The target is the MPN domain-containing protein of Coprobacillus cateniformis.

Target sequence: MNKLDRIKEFLINDIHLSKEAEEVVLLIGLDTQLNMTGFFEVSRGSIEESLCVPRDVFKRLLLANASAFVIAHNHPSENPEPSLEDINNARALREASEIMGIKMVDYLIAAGDNIISFKKENIF

Starting nanobody, numbered sequentially rather than by an antibody scheme: EVQLVESGGGVVQPGGSLRLSCAASGSGFSLYTMAWYRQAPGKQRELVALIFTTGSTLSADSVKGRFTISRVNAKDTVYLQMNSLRPEDTALYYCYMIRWEDDEPLEYWGQGTLVTVSS

Predicted starting complex, target first:
């Protein structure tokens, strides 16, 4: 089982991200070996796609001395389909990550017992 | 080398229609997600519409009901049909395609085609 699969299992089995009643955005900081260096709730509730939140993401990554990261959020509706706003946010964060030199590994959506990977689905 | 070439831009009156085309060179077109972005002067580039390899589509709320993205894999071409155009649709429209191989994106941008909506 690779390290990204372990992160997905953690989000479902230990954190229960898909069972959150609100939209929650989590940030997982990773070192160069893809071990977790930090785990943060970045946002809850009123998430706006038109607002890119690189400030909230990268301040935490710098404090965690992270070399890479994963973003994850849930759809309380259990609909796994990404919105265009989710895609815009993921793209904006990836562009910021290239400037900051901290690699964006993936953007994940948890819905029901499933996790959708934006990288696997060629989304961002 | 992969290249994306947009066409179909121009000047049109409000309420008019245009059809943008984007022809891709290279192999494996059917494996890529395709999209149209636009950038108006002084604004950030924004995603307008996206079409997955399966043919499923997403569109920005600002263009729903007016713009339709489609693809013809046999022609390595993606289209954007733009109806009921408004002055706020004035922008440079970019074709974009992406797929991931392992941890690396294979992504490409076109040069853009200008759409101007004015009376």
């Amino acid at each position: 089982m690779n390290k990204l699969d372990r992160i997905k299992e953690f989000l479902i089995n230990d954190i229960h991200l898909s069972k959150e009643a609100e939209e929650v955005v989590l940030l997982i900081g990773l070192d160069t070996q893809l071990n977790m260096t930090g785990f943060f709730e970045v946002s809850r509730g009123s998430i706006e796609e038109s607002l890119c939140v690189p400030r909230d993401v990268f301040k935490r990554l710098l404090l965690a001395n992270a070399s890479a990261f994963v973003i994850a959020h849930n759809h309380p509706s259990e609909n796994p389909e990404p919105s265009l706003e989710d895609i815009n946010n993921a793209r904006a964060l990836r562009e910021a990550s290239e400037i900051m030199g901290i690699k964006m590994v993936d953007y994940l959506i948890a819905a029901g017992d499933n996790i959708i990977s934006f990288k696997k689905e060629n989304i961002f | 080398e992969v290249q994306l070439v947009e066409s179909g831009g121009g000047v049109v009156q409000p309420g008019g229609s245009l059809r943008l085309s984007c022809a891709a060179s290279g192999s494996g077109f059917s494996l890529y997600t395709m999209a149209w972005y636009r950038q108006a002067p002084g604004k950030q580039r924004e995603l307008v519409a996206l079409i997955f390899t399966t043919g499923s589509t997403l569109s920005a709320d600002s263009v729903k009901g007016r713009f339709t993205i489609s693809r013809v894999n046999a022609k390595d071409t993606v289209y954007l049909q733009m109806n009921s155009l408004r002055p706020e649709d004035t922008a440079l429209y970019y074709c974009y395609m992406i797929r991931w191989e392992d941890d690396e994106p294979l992504e490409y941008w076109g040069q853009g085609t200008l759409v101007t909506v004015s009376s």

All structures and changes in binding described here are computed predictions, unconfirmed by measurement.

Does the T33H+Y96Q variant at least match the starting nanobody, our first working design? No, it is predicted to fall short. Histidine adds bulk to CDR1, the first binding loop, while glutamine replaces an aromatic residue in CDR3. Neither design can be placed reliably on the target, so contacts cannot explain the loss.

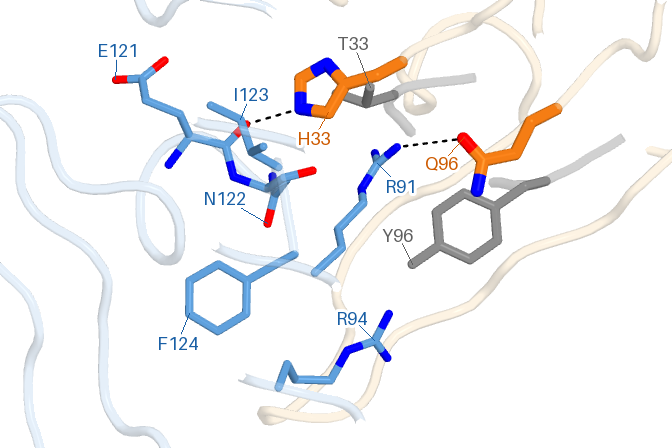
T33H+Y96Q is shown with old side chains in gray, new ones in orange and target residues, including Arg91, Glu121 and Asn122, in blue. Throughout, dashed lines are the polar contacts of just the one model drawn; some don't hold up in repeat predictions, and the text doesn't count them.

Does L58S+E107D gain or lose affinity compared with the working design? It loses predicted affinity. A hydrophobic CDR2 side chain becomes small and polar, and a CDR3 acid gets shorter. With the binding arrangement uncertain, the cause stays open.

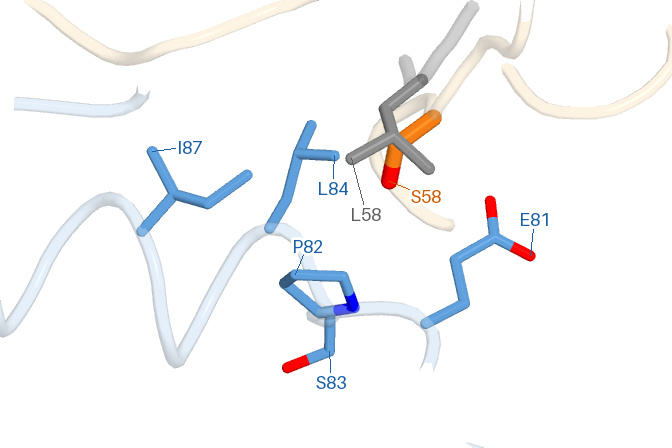
L58S is shown with target Glu81, Leu84 and Ile87.

What does I98M+R99K do to affinity? The prediction is that it lowers it. Both CDR3 mutations are conservative, one keeping hydrophobic character and the other positive charge, but there are no trustworthy contacts to interpret.

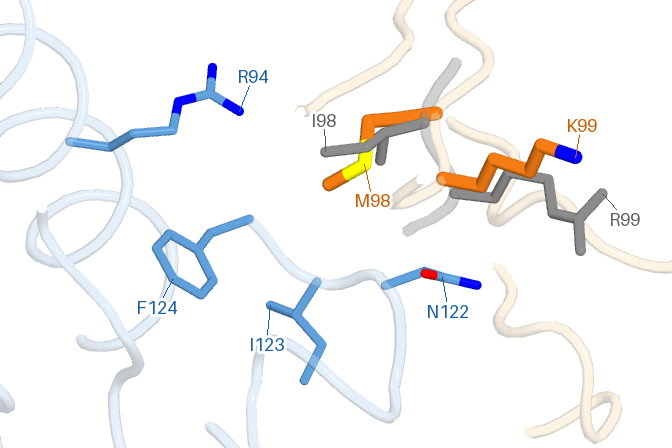
I98M+R99K is shown with target Arg94, Asn122, Ile123 and Phe124.

Is F52L+I98T at least as good as the working design? No, its computed binding is weaker. CDR2 gives up an aromatic ring and CDR3 becomes more polar. How either design sits on the target remains unclear.

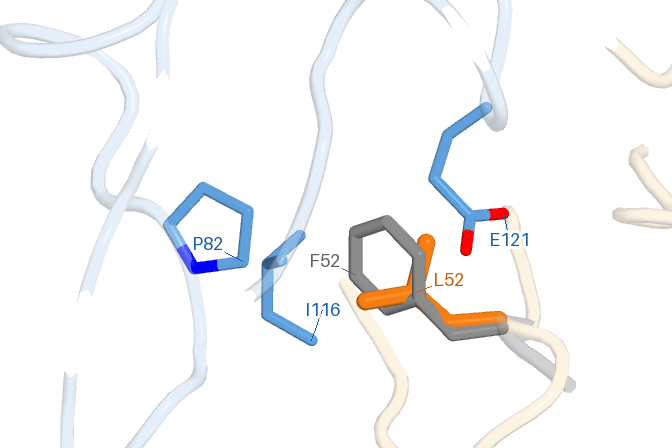
F52L is shown with target Pro82, Ile116 and Glu121, the old binder laid onto the new pose.

Is affinity gained or lost with Y96L+E107M? It is predicted to be lost. Nonpolar side chains replace a tyrosine and an acid in CDR3, removing hydrogen-bonding groups, but again no dependable complex shows why that matters.

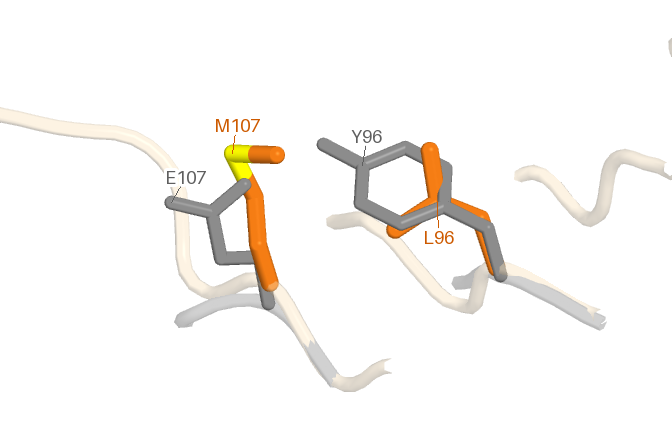
Y96L+E107M is shown with the old binder laid onto the new pose and no target residue close enough to draw.

How does D103W+P105F affect affinity? It lowers the modelled affinity. Two large aromatics replace an acid and a proline in CDR3 without producing a well-defined interface, so the starting sequence remains the working design.

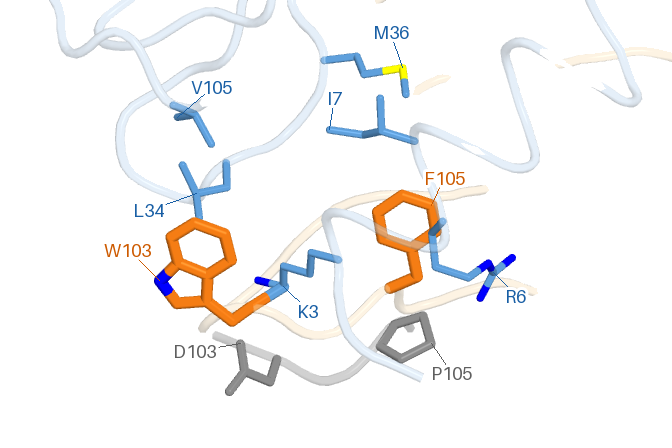
D103W+P105F is shown with target Arg6, Leu34, Met36 and Val105, the old binder laid onto the new pose.

Does F52Y+E101D clear the bar set by the working design? Yes, and it is predicted to surpass it. The nanobody now takes a credible position, with its CDR2 Tyr52 resting against target Ile123, while its CDR3 Asp101 makes no lasting contact.

Tyrosine keeps a ring suited to a hydrophobic neighbour and adds a hydroxyl that tolerates water. That may help, but the shorter acid could also influence the loop, so neither mutation earns the credit alone. Both are carried forward.

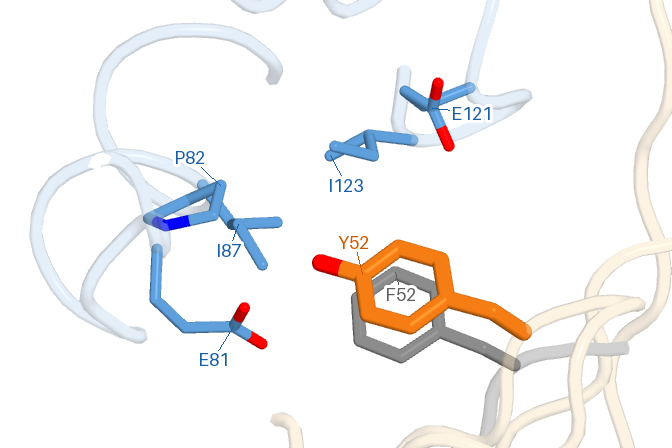
F52Y is shown with target Glu81, Ile87, Glu121 and Ile123.

Does S56R+D103R gain or lose affinity against this new working design? It gains predicted affinity. In CDR2, Ser56 has no steady partner, whereas Arg56 forms salt bridges with target Glu81 and Glu121. In CDR3, Asp103 only grazes target Lys103 and Lys119, whereas Arg103 makes a backbone hydrogen bond to target Lys103. Binder Glu104 also gains a salt bridge to that lysine.

A long, positive side chain plausibly reaches acids that serine cannot, though the two mutations' contributions are not separated. Both join the working design.

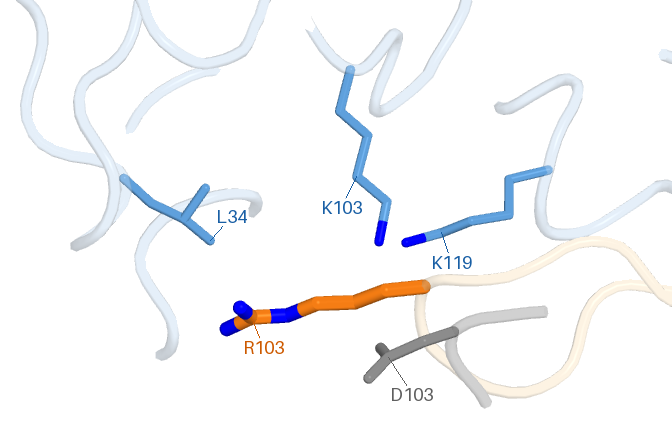
D103R is shown with target Leu34, Lys103 and Lys119.

What does L31F+R103L do to affinity? It is expected to lower it. CDR1 position 31 only brushes target Asn122, as leucine or phenylalanine. Binder Leu103 loses the backbone hydrogen bond and merely skims target Leu34, Lys103, Val105 and Lys119. That lost bond may outweigh new packing between binder Arg56 and target Glu81, although L31F could share the blame.

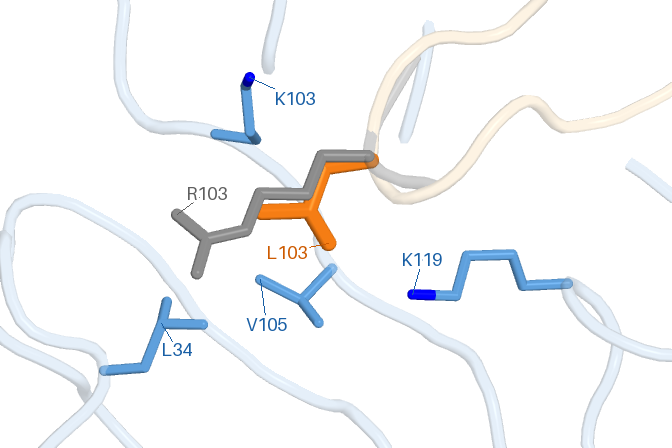
R103L is shown with target Leu34, Lys103, Val105 and Lys119.

Does M34L measure up to the working design? Yes, the prediction is about the same. Neither methionine nor leucine at this CDR1 position holds a target contact, which fits a neutral hydrophobic swap. With no clear gain, binder Met34 stays.

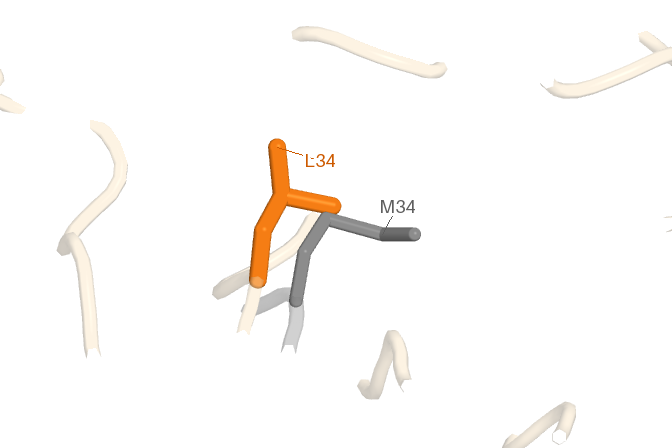
M34L is shown with no target residue close enough to draw.

Does T33H+R103L strengthen or weaken binding? It greatly weakens predicted binding, and the nanobody no longer has a reliable placement. In the working design, binder Thr33 hydrogen-bonds to the backbone of target Glu121 and Asn122 and nestles against the latter. Histidine may be too bulky for that close fit. The other mutation also removes binder Arg103, with its backbone bond to target Lys103. The milder loss with L31F+R103L points toward T33H without isolating it.

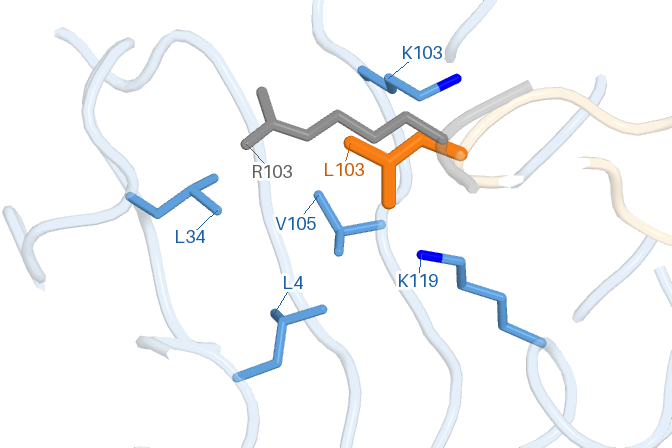
R103L is shown with target Leu4, Leu34, Lys103, Val105 and Lys119.

What happens to affinity with L31E? Computed affinity rises. Binder Glu31, like the leucine before it, makes only glancing contact with target Asn122, so the contacts do not explain the gain. A charged residue may simply suit this edge of the interface better than a hydrophobic one. L31E enters the working design.

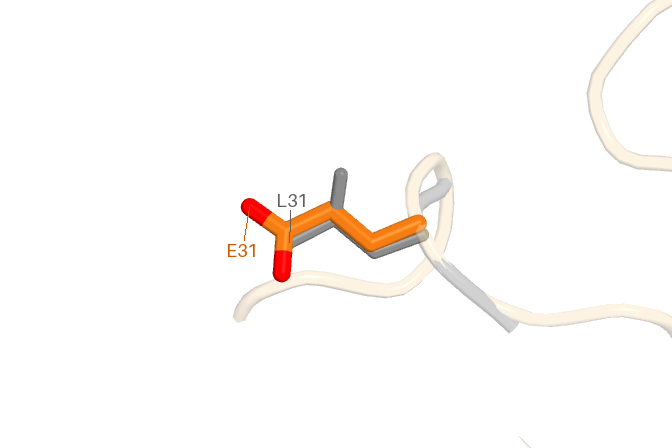
L31E is shown with no target residue near enough to draw.

Can P105Y+E107D match the updated working design? No, it is predicted to fall far short, and its position on the target becomes uncertain. Beforehand, binder Pro105 lies against target Arg94, and binder Glu107 forms salt bridges with target Arg91 and Arg94, despite the like charge of target Glu98 nearby. Aspartate may be too short to bridge these helix arginines, and losing proline may loosen CDR3.

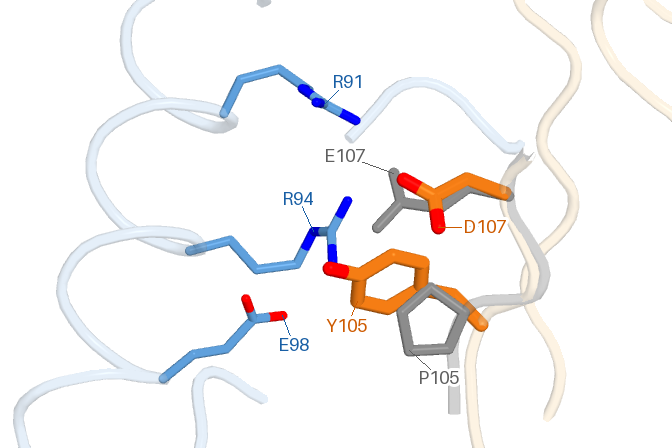
P105Y+E107D is shown with target Arg91, Arg94 and Glu98, the variant laid onto the earlier design's pose.

Does W100F+R103D gain or lose affinity? It loses modelled affinity. Binder Trp100 packs against target Arg94, Lys119 and Phe124 and hydrogen-bonds to the Phe124 backbone. Phenylalanine keeps a backbone bond to target Asn122 and packs against Lys119, Asn122 and Phe124, but loses the Arg94 contact and the Phe124 bond, consistent with a smaller ring lacking an NH.

Binder Asp103 keeps the backbone bond to target Lys103 and trades arginine's packing against target Leu34 for a salt bridge with target Lys119. That new pairing apparently cannot offset the combined losses.

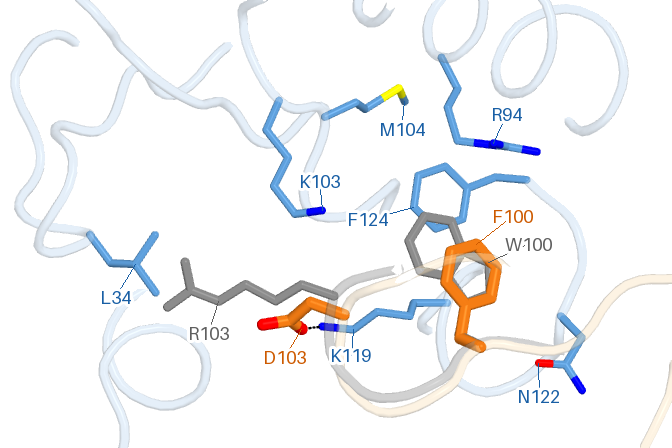
W100F+R103D is shown with target Leu34, Arg94, Lys103, Lys119 and Phe124.

What does M34L do to affinity now that binder Glu31 is present? It leaves predicted affinity essentially unchanged. Neither side chain engages the target steadily, and methionine is again retained.

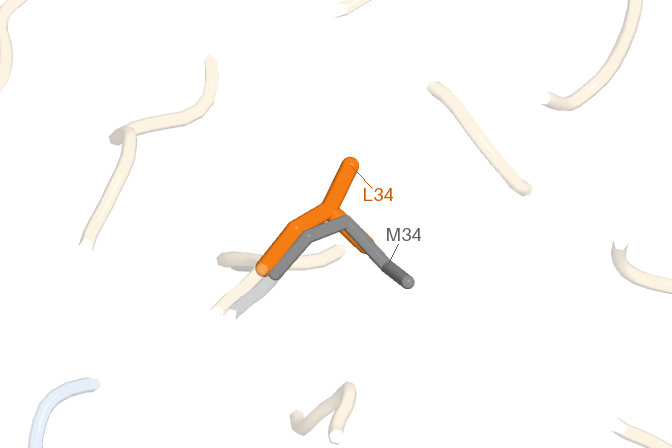
M34L is shown without target residues, as none is close enough to draw.

Is Y96R+I98Y as good as the working design? No, its computed binding is far weaker, with no dependable arrangement of the complex. Binder Tyr96 both hydrogen-bonds to and lies against target Arg91, so an arginine there may be repelled. Binder Ile98 lightly touches target Arg91, Arg94, Asn122 and Phe124, where tyrosine might crowd the interface. Either mutation could be responsible.

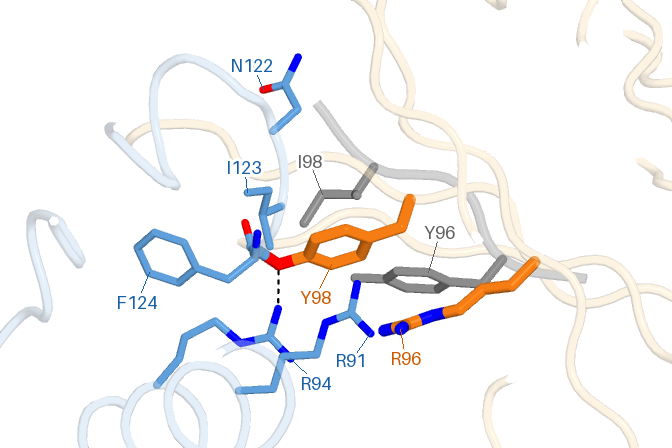
Y96R+I98Y is shown with target Arg91, Arg94, Asn122 and Phe124.

The best design overall carries L31E+F52Y+S56R+E101D+D103R. It is predicted to bind far better than the start, with moderate confidence in its modelled interface.

Final sequence: EVQLVESGGGVVQPGGSLRLSCAASGSGFSEYTMAWYRQAPGKQRELVALIYTTGRTLSADSVKGRFTISRVNAKDTVYLQMNSLRPEDTALYYCYMIRWDDREPLEYWGQGTLVTVSS

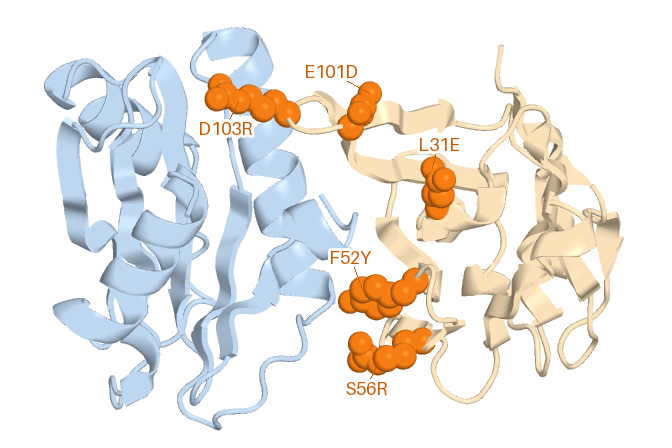
The whole final complex is shown with the target pale blue, the binder pale orange and side chains that differ from the start as orange spheres.

What, then, does this target want from a binder? The predictions favor a CDR3 that complements its positive residues. Binder Tyr96 meets target Arg91, Pro105 rests on target Arg94, and the long acid Glu107 pairs with both. Binder Trp100 supplies a broad ring and a hydrogen-bond donor near target Phe124, while binder Arg103 and Glu104 hold target Lys103 through a backbone bond and a salt bridge.

Elsewhere, the favored binder has small, polar Thr33 against the backbone of target Glu121 and Asn122, and positive Arg56 beside target Glu81. Its Leu50 and Tyr52 offer hydrophobic surface to target Ile123, as its Leu58 and framework Leu47 do to target Leu84. Glutamate is preferred to leucine at binder position 31, for reasons the contacts leave open.

The predictions argue against extra bulk at binder positions 33 and 98, a smaller ring at 100, leucine at 103, and replacing Tyr96, Pro105 or Glu107. These cautions all come from paired mutations, so each is an inference about the individual position.